# Mutational analysis of an antibody Fv designed against a DapH/DapD/GlmU-related protein

The target was a DapH/DapD/GlmU-related protein from Erysipelotrichales, possibly a single domain of it.

Target sequence: MDFLKRAQGLEFAYPIVIEDDVWLGANVIVMPGITIGKGAVIGAGSIVTKNIPPYVVAYGNPCQVQKKLIEDKA

Starting Fv: VH: EVHLVESGGGLVQPGRSLRLSCAASGFTISGRDMHWVRQAPGKGLEWVSDIDGDNDDTGYADSVKGRFTVSRDNAKNSLYLQMNSLRGEDTAIYYCAKFVFSLYPELTRGEGVWGQGTTVTVSS VL: DIQMTQSPILLSASVGDRVTITCRASQSVFKFVNWYQQRTNGSPRLLIYAGSRLYSGVPSRFSGSGSGTDFTLTINSLQPDDEADYYCQQLLYGSQYTFGAGTRLEIK

Structure prediction before any mutation:
Amino acid sequence: MDFLKRAQGLEFAYPIVIEDDVWLGANVIVMPGITIGKGAVIGAGSIVTKNIPPYVVAYGNPCQVQKKLIEDKA
Amino acid sequence: EVHLVESGGGLVQPGRSLRLSCAASGFTISGRDMHWVRQAPGKGLEWVSDIDGDNDDTGYADSVKGRFTVSRDNAKNSLYLQMNSLRGEDTAIYYCAKFVFSLYPELTRGEGVWGQGTTVTVSS
Amino acid sequence: DIQMTQSPILLSASVGDRVTITCRASQSVFKFVNWYQQRTNGSPRLLIYAGSRLYSGVPSRFSGSGSGTDFTLTINSLQPDDEADYYCQQLLYGSQYTFGAGTRLEIK
């Protein structure tokens, strides 16, 4: 299989990075090239199409940040 | 110490409007998610509405969607609930609250707090 | 929609007893469950957050356990002041923040 044909077909893997302490609900789909930040919680059935910041709850299709898991000091 | 104090409850006829207020002290509501929860006589707790601490996005229970509007005034450190088109089933004690929403207590110092509640009675 | 099924609805026990109250979520809520106590004519008071963490100022005879769908509140060595209604709440899915229907604990 010719490397040039594979490159032209854009079969390069865009890495998915799941950082430490991430919880993924059932049936979550993560798109290529996405990073899910440390400590994020992804609700079941979510379609993750953008990077997810650390320490948030996110869910939906498309997956959206819903709230922060850590609160700023007063 | 932290406090929430609700006010504005009363007796109103069906179809009328009422505005509830919640004054916070001991902490700032800016940057914090705030909630309204209600409890009908002899019944359990029912979540009503929230407002996001950062971007003021709002959420509503299906039973009040389109009729109730939550808002806040950070300068007055106060949360509000505008209740329009009131129905008998809206009769309840209304609490404002800040929930504890943390898996990481070592990374946050958020406190939970509930007010004493204000009673709304919707009756002919 | 997430349902939180709480049992038993009514619980009668004596001072010194150990009691358990259970709450089942209709789908996984991970660890996002709070437990509240509400005494007659009082406001809700947080006991347990994140499924198992004891809130500041709450006596250590209260404990919580569970993750996913099944959660338990345990009260060891009941005291007279523990007579109250108890509620679980899920906090993962925000537009719902569903409470259980409550458990009334009566002290004989």
């Amino acid at each position: 299989m010719d490397f040039l044909k594979r490159a032209q077909g854009l079969e390069f893997a865009y890495p998915i990075v799941i950082e430490d302490d991430v919880w993924l609900g059932a049936n979550v789909i993560v798109m290529p090239g996405i990073t899910i930040g440390k400590g994020a919680v992804i609700g079941a059935g979510s379609i993750v199409t953008k990077n997810i910041p650390p320490y948030v709850v996110a869910y939906g299709n498309p997956c959206q940040v819903q709230k922060k898991l850590i609160e700023d000091k007063a | 110490e932290v406090h929430l104090v609700e006010s504005g409850g009363g007796l109103v006829q069906p179809g009328r409007s009422l505005r509830l207020s919640c004054a916070a002290s001991g902490f700032t509501i800016s940057g914090r998610d705030m909630h309204w929860v209600r409890q009908a006589p002899g019944k359990g707790l029912e979540w009503v509405s929230d407002i996001d601490g950062d971007n003021d996005d709002t959420g509503y229970a299906d039973s009040v969607k389109g009729r109730f509007t939550v808002s806040r005034d950070n300068a007055k450190n106060s949360l509000y609930l505008q209740m329009n088109s009131l129905r008998g089933e809206d009769t309840a004690i209304y609490y404002c609250a800040k929930f504890v929403f943390s898996l990481y207590p070592e990374l946050t110092r958020g406190e939970g707090v509930w007010g004493q509640g204000t009673t709304v009675t919707v009756s002919s | 929609d997430i349902q939180m099924t709480q049992s038993p609805i009514l619980l009668s026990a004596s001072v010194g007893d150990r009691v358990t109250i259970t709450c089942r979520a209709s789908q996984s809520v991970f660890k996002f469950v709070n437990w509240y106590q509400q005494r007659t004519n009082g406001s809700p008071r947080l006991l347990i957050y994140a499924g198992s963490r004891l809130y500041s100022g709450v006596p250590s005879r209260f404990s919580g356990s569970g993750s996913g769908t099944d959660f338990t509140l345990t009260i060891n060595s009941l005291q007279p002041d523990d007579e109250a209604d108890y509620y679980c709440q899920q906090l993962l899915y925000g537009s719902q923040y569903t409470f259980g229907a409550g458990t009334r604990l009566e002290i004989k």

The site comprised strand residues, including Val41, Gly43, Val57, Tyr59, Lys67 and Lys68, and loop residues, including Trp23, Tyr55, Leu69, Ile70 and Glu71. All structures and outcomes were computed, and none was measured in the laboratory.

Numbering is sequential along each chain. Binder residues are labelled heavy-chain or light-chain, and unlabelled residues belong to the target. Each round was compared with the parent sequence, the best design up to that point.

## 1. Light-chain L91Y

Light-chain L91Y sharply reduced predicted binding. In the parent sequence, light-chain Leu91 in CDR-L3 had hydrogen-bonded to Lys67 through its backbone, whereas the variant could not be placed reliably. The larger ring may have distorted the loop.

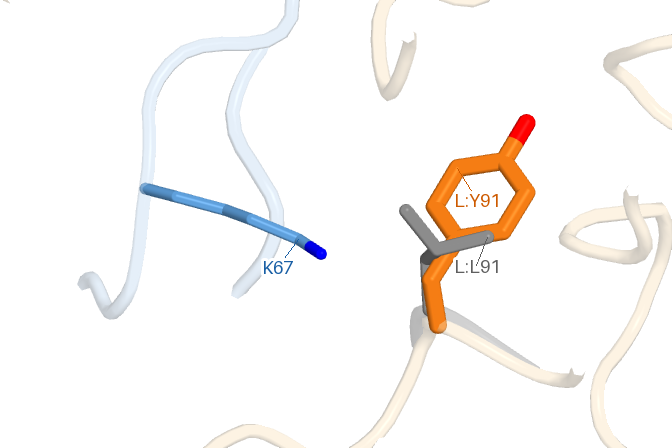
Light-chain L91Y is shown near target Lys67, with the old side chain gray, the new one orange and target residues blue. Each close-up shows one of several predicted models, with close polar atoms joined by dashes; the text follows the consensus of the predictions, so the two can differ.

## 2. Heavy-chain Y104H with light-chain L92F

The heavy-chain Y104H and light-chain L92F variant was predicted to be a much weaker binder. Heavy-chain Tyr104 in CDR-H3 had rested against Tyr55 and Leu69, and light-chain Leu92 in CDR-L3 against Trp23 and Val57. No dependable complex emerged, and neither mutation could be singled out.

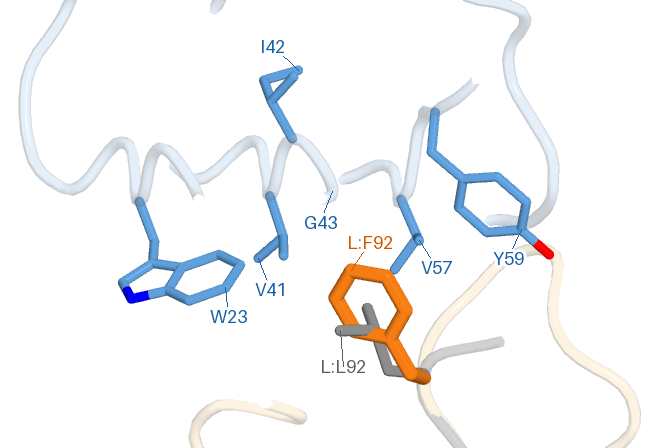
Light-chain L92F is overlaid on the earlier design's pose, near target Trp23, Val41, Gly43, Val57 and Tyr59.

## 3. Heavy-chain Y104F

In simulations, the heavy-chain Y104F variant was predicted to bind about as favorably as the parent sequence, which was retained. The new ring kept the Tyr55 and Leu69 contacts and also reached Gly39, suggesting that the hydroxyl was dispensable.

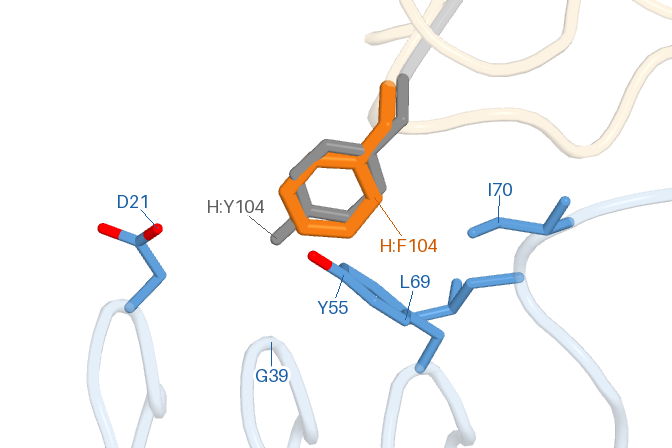
Heavy-chain Y104F is shown with target Gly39, Tyr55, Leu69 and Ile70.

## 4. Heavy-chain S102R/Y104L/L107S

With heavy-chain S102R/Y104L/L107S in CDR-H3, the binder was expected to hold the target more loosely. Heavy-chain Leu104 met Ile70 instead of Tyr55 and Leu69, while heavy-chain Ser107 lost the leucine's contacts with Tyr55 and Ile70. Heavy-chain Arg102, like the serine, only grazed Leu69.

Elsewhere, heavy-chain Asp33 came close to the like-charged Glu71. This repulsion and the uncovering of Tyr55 may both have contributed.

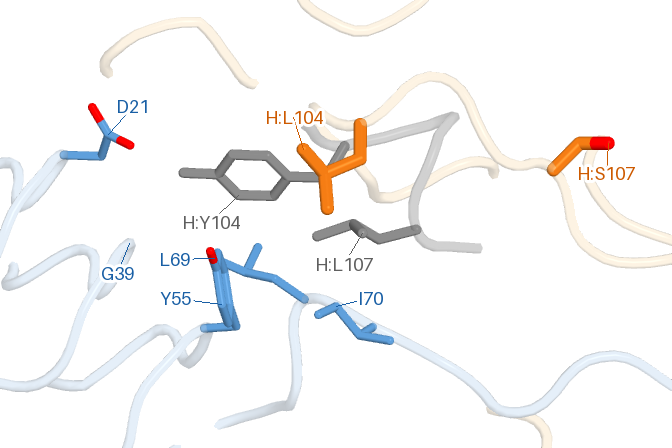
Heavy-chain Y104L/L107S is shown with target Tyr55, Leu69 and Ile70.

## 5. Light-chain Y93L

Light-chain Y93L severely hindered modelled binding and left the binder's position uncertain. Light-chain Tyr93 in CDR-L3 had lain against Gly43 and Tyr59 and hydrogen-bonded to the Ala44 backbone. Leucine offers neither a flat ring nor a hydroxyl, which may explain the loss.

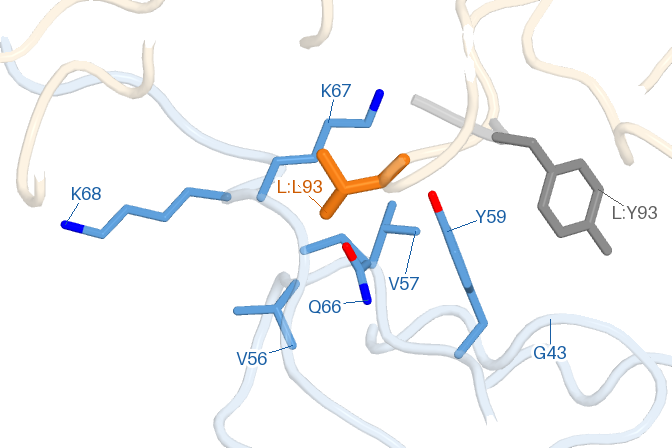
Light-chain Y93L is overlaid on the earlier design's pose, near target Gly43, Val57 and Tyr59.

## 6. Heavy-chain T28Y/T108I with light-chain Y97Q

Heavy-chain T28Y/T108I with light-chain Y97Q came out behind the parent sequence in the predictions. Heavy-chain Thr108 in CDR-H3 had contacted Ile70 and Glu71 and hydrogen-bonded to the latter's backbone, but isoleucine made no lasting contact. Light-chain Gln97 in CDR-L3 lost the tyrosine's hydrogen bond to Lys67. Either loss could have mattered, whereas heavy-chain position 28 in CDR-H1 engaged the target in neither design.

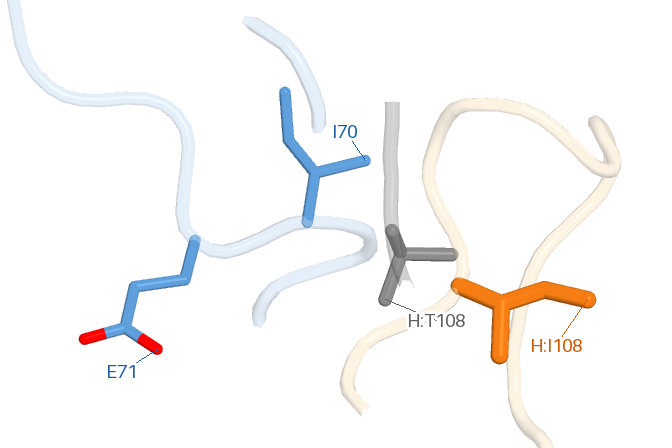
Heavy-chain T108I is shown with target Ile70 and Glu71.

## 7. Heavy-chain L103I/R109V with light-chain F32W

Heavy-chain L103I/R109V with light-chain F32W lowered predicted binding steeply, and no credible arrangement was found. The two CDR-H3 residues had been peripheral, but light-chain Phe32 in CDR-L1 had covered the hydrophobic Val41, Val57 and Leu69. Tryptophan may have been too bulky there, although it was not tested alone.

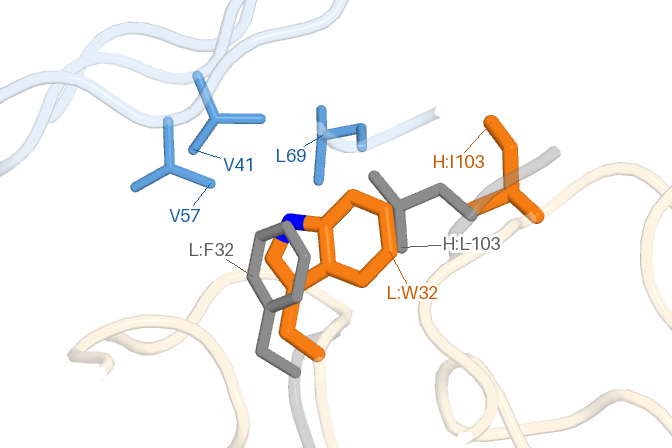
Light-chain F32W and heavy-chain L103I are shown with target Val41, Val57 and Leu69.

## 8. Heavy-chain D33Y/Y104H with light-chain L92F

The variant combining heavy-chain D33Y/Y104H and light-chain L92F was predicted to be a stronger binder and became the parent sequence. Heavy-chain Tyr33 in CDR-H1 lay against Lys67, which the aspartate had only brushed. Light-chain Phe92 left Trp23 and spread across Val41, Gly43, Val57 and Tyr59, while light-chain Lys31 reached Trp23. Heavy-chain His104 kept only Tyr55, and light-chain Tyr93 lost its Gly43 and Ala44 contacts.

Only heavy-chain D33Y distinguished this variant from that of round 2, so it was decisive in this background. Its ring probably suited the lysine's aliphatic stem, and removing an acid near Glu71 may also have helped.

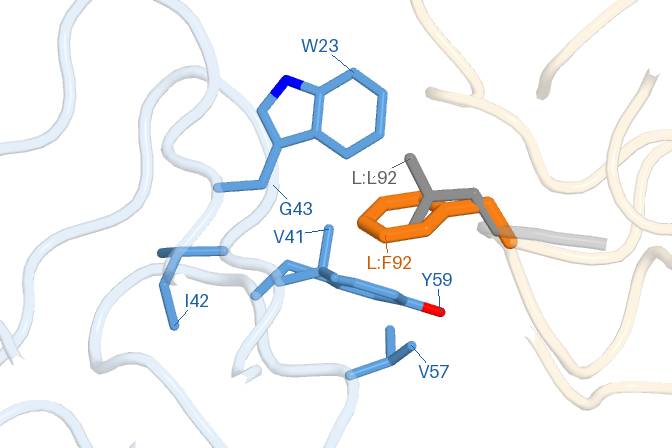
Light-chain L92F is shown with target Trp23, Val41, Gly43, Val57 and Tyr59.

## 9. Heavy-chain Y33D/R109Y/E111Q

In simulations, the heavy-chain Y33D/R109Y/E111Q variant was predicted to bind far less favorably and had no well-defined placement. Heavy-chain Arg109 had sat against the like-charged Lys73, which heavy-chain Glu111 scarcely reached. Removing the ring beside Lys67 was the likeliest cause, consistent with round 2, though it was not isolated here.

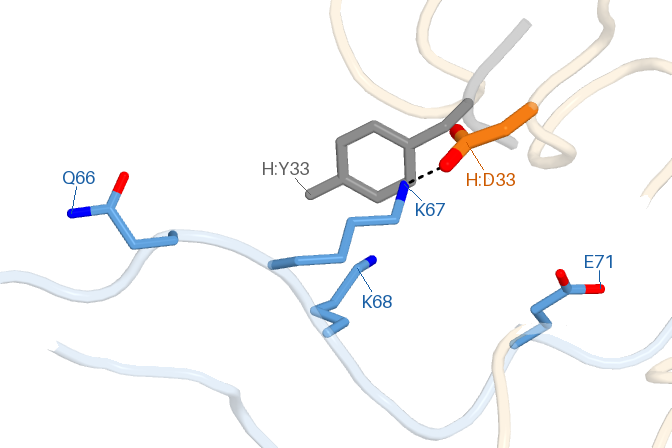
Heavy-chain Y33D is shown with target Gln66, Lys67, Lys68 and Glu71.

## 10. Heavy-chain Y33V

With heavy-chain Y33V, the binder was expected to attach more loosely. Valine lost the Lys67 contact, although heavy-chain Phe101 gained one with Lys68. A short hydrophobic side chain apparently lacked the necessary reach.

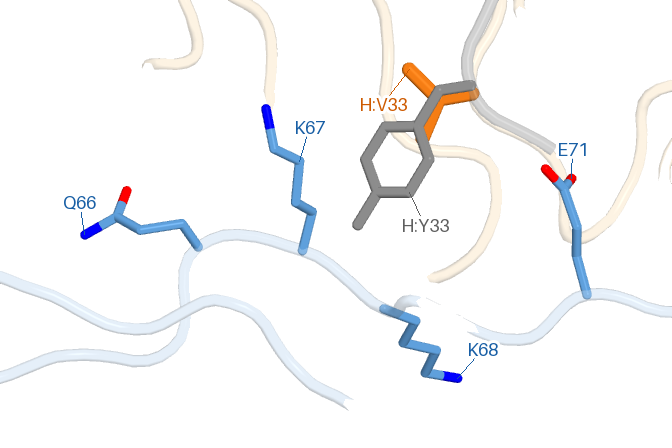
Heavy-chain Y33V is shown with target Gln66, Lys67, Lys68 and Glu71.

## 11. Heavy-chain F101M

Heavy-chain F101M greatly hindered computed binding. Heavy-chain Phe101 in CDR-H3 had bridged Val57, Lys67 and Leu69, whereas methionine kept only Lys67. The binder shifted, and heavy-chain Thr108 lost Ile70, suggesting that the rigid ring had anchored the loop.

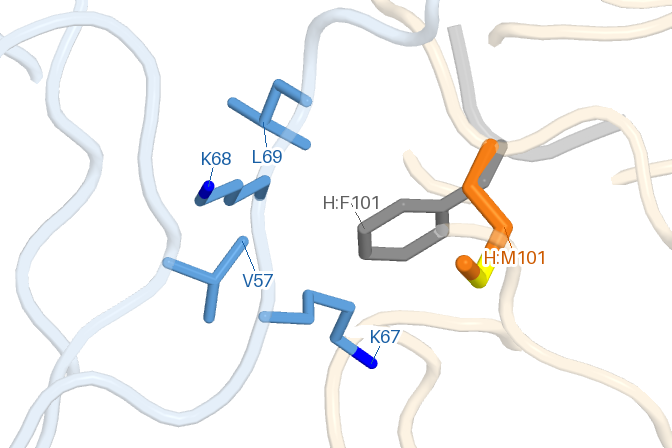
Heavy-chain F101M is shown with target Val57, Lys67, Lys68 and Leu69.

## 12. Heavy-chain E111D with light-chain G94T

Heavy-chain E111D with light-chain G94T was predicted to come out ahead and was carried forward. Light-chain Thr94 in CDR-L3 preserved the glycine's backbone hydrogen bond to Tyr59 and added contact with Lys67. Heavy-chain Asp111 made no persistent contact. The added packing was a plausible explanation, but the mutations were not separated.

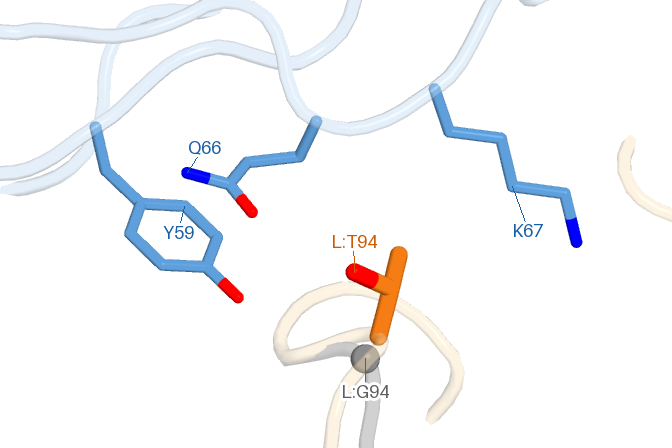
Light-chain G94T is shown with target Tyr59, Gln66 and Lys67.

## 13. Heavy-chain Y33W

Heavy-chain Y33W caused a large drop in predicted binding. In the current parent sequence, heavy-chain Tyr33 both contacted Lys67 and hydrogen-bonded to the Lys68 backbone. Tryptophan kept the contact but lost that bond, forming another through its own backbone to Glu71. Tyrosine's size and hydroxyl therefore seemed to matter beyond aromaticity alone.

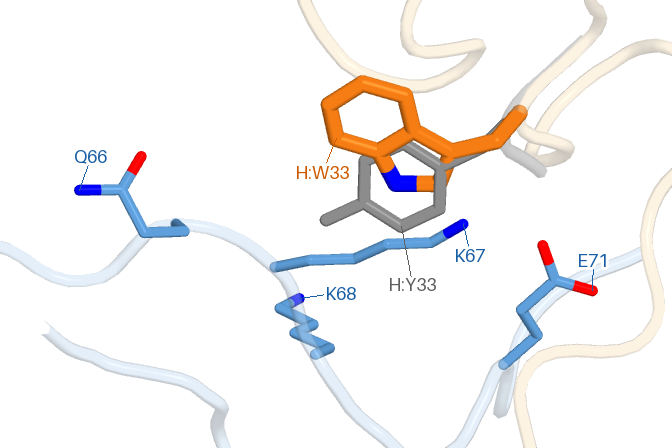
Heavy-chain Y33W is shown with target Gln66, Lys67, Lys68 and Glu71.

## 14. Heavy-chain F101M with light-chain T94I/Y97F

The heavy-chain F101M and light-chain T94I/Y97F variant was modelled as a far weaker binder, without a trustworthy pose. All three original residues had engaged Lys67, and light-chain Phe97 lacked the hydroxyl for the former hydrogen bond. Because heavy-chain F101M had been damaging alone, the effect of the light-chain mutations remained unclear.

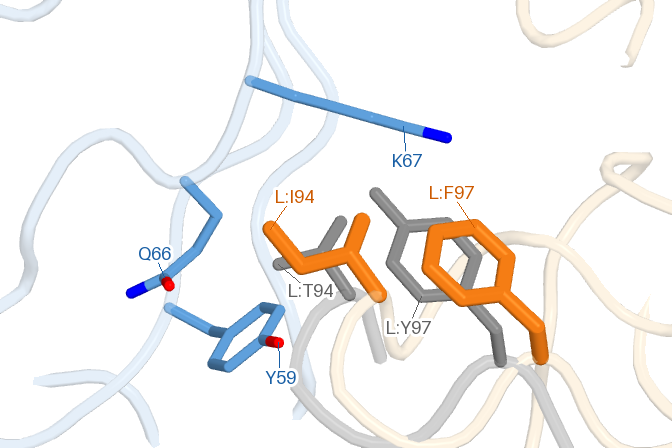
Light-chain T94I/Y97F is shown with target Tyr59, Gln66 and Lys67.

## 15. Heavy-chain G110I

In simulations, the heavy-chain G110I variant was predicted to bind more favorably and was adopted. Neither residue at this CDR-H3 position contacted the target consistently, but heavy-chain Ser102 gained a hydrogen bond to the Leu69 backbone. Replacing the flexible glycine may have steadied the loop.

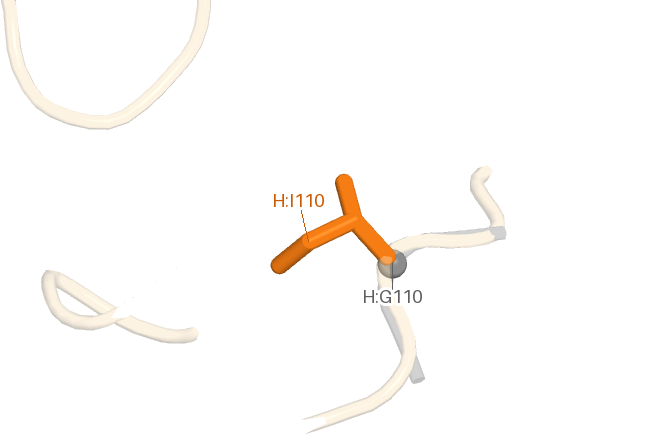
Heavy-chain G110I is shown, with no target residue close enough to be drawn.

## Best design and target preferences

The round 15 design was the best overall, carrying heavy-chain D33Y/Y104H/G110I/E111D and light-chain L92F/G94T. Its interface was modelled with confidence, and its predicted binding far exceeded that of the starting Fv.

Final Fv: VH: EVHLVESGGGLVQPGRSLRLSCAASGFTISGRYMHWVRQAPGKGLEWVSDIDGDNDDTGYADSVKGRFTVSRDNAKNSLYLQMNSLRGEDTAIYYCAKFVFSLHPELTRIDGVWGQGTTVTVSS VL: DIQMTQSPILLSASVGDRVTITCRASQSVFKFVNWYQQRTNGSPRLLIYAGSRLYSGVPSRFSGSGSGTDFTLTINSLQPDDEADYYCQQLFYTSQYTFGAGTRLEIK

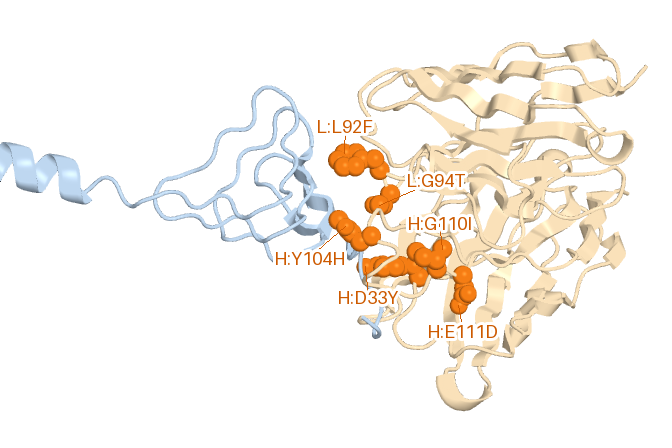
The final complex is shown with the target pale blue, the binder pale orange and side chains that differ from the start as orange spheres.

The predictions favored aromatic cover over the surface formed by Trp23, Val41, Gly43, Val57, Tyr59 and Leu69, supplied by heavy-chain Phe101 and light-chain Phe30, Phe32, Phe92 and Tyr93. Around Lys67 and Lys68, they favored heavy-chain Tyr33 together with light-chain Thr94 and Tyr97, combining packing with hydrogen bonds.

Preferred designs also kept a ring at heavy-chain position 104 beside Tyr55, with heavy-chain Leu107 and Thr108 against Ile70 and isoleucine at heavy-chain position 110. Salt bridges joined heavy-chain Asp54 to Lys68 and heavy-chain Arg32 and Lys98 to Glu71, although these residues were never varied.

The predictions argued against aspartate, valine or tryptophan at heavy-chain position 33, methionine at heavy-chain position 101, tyrosine at light-chain position 91 and leucine at light-chain position 93.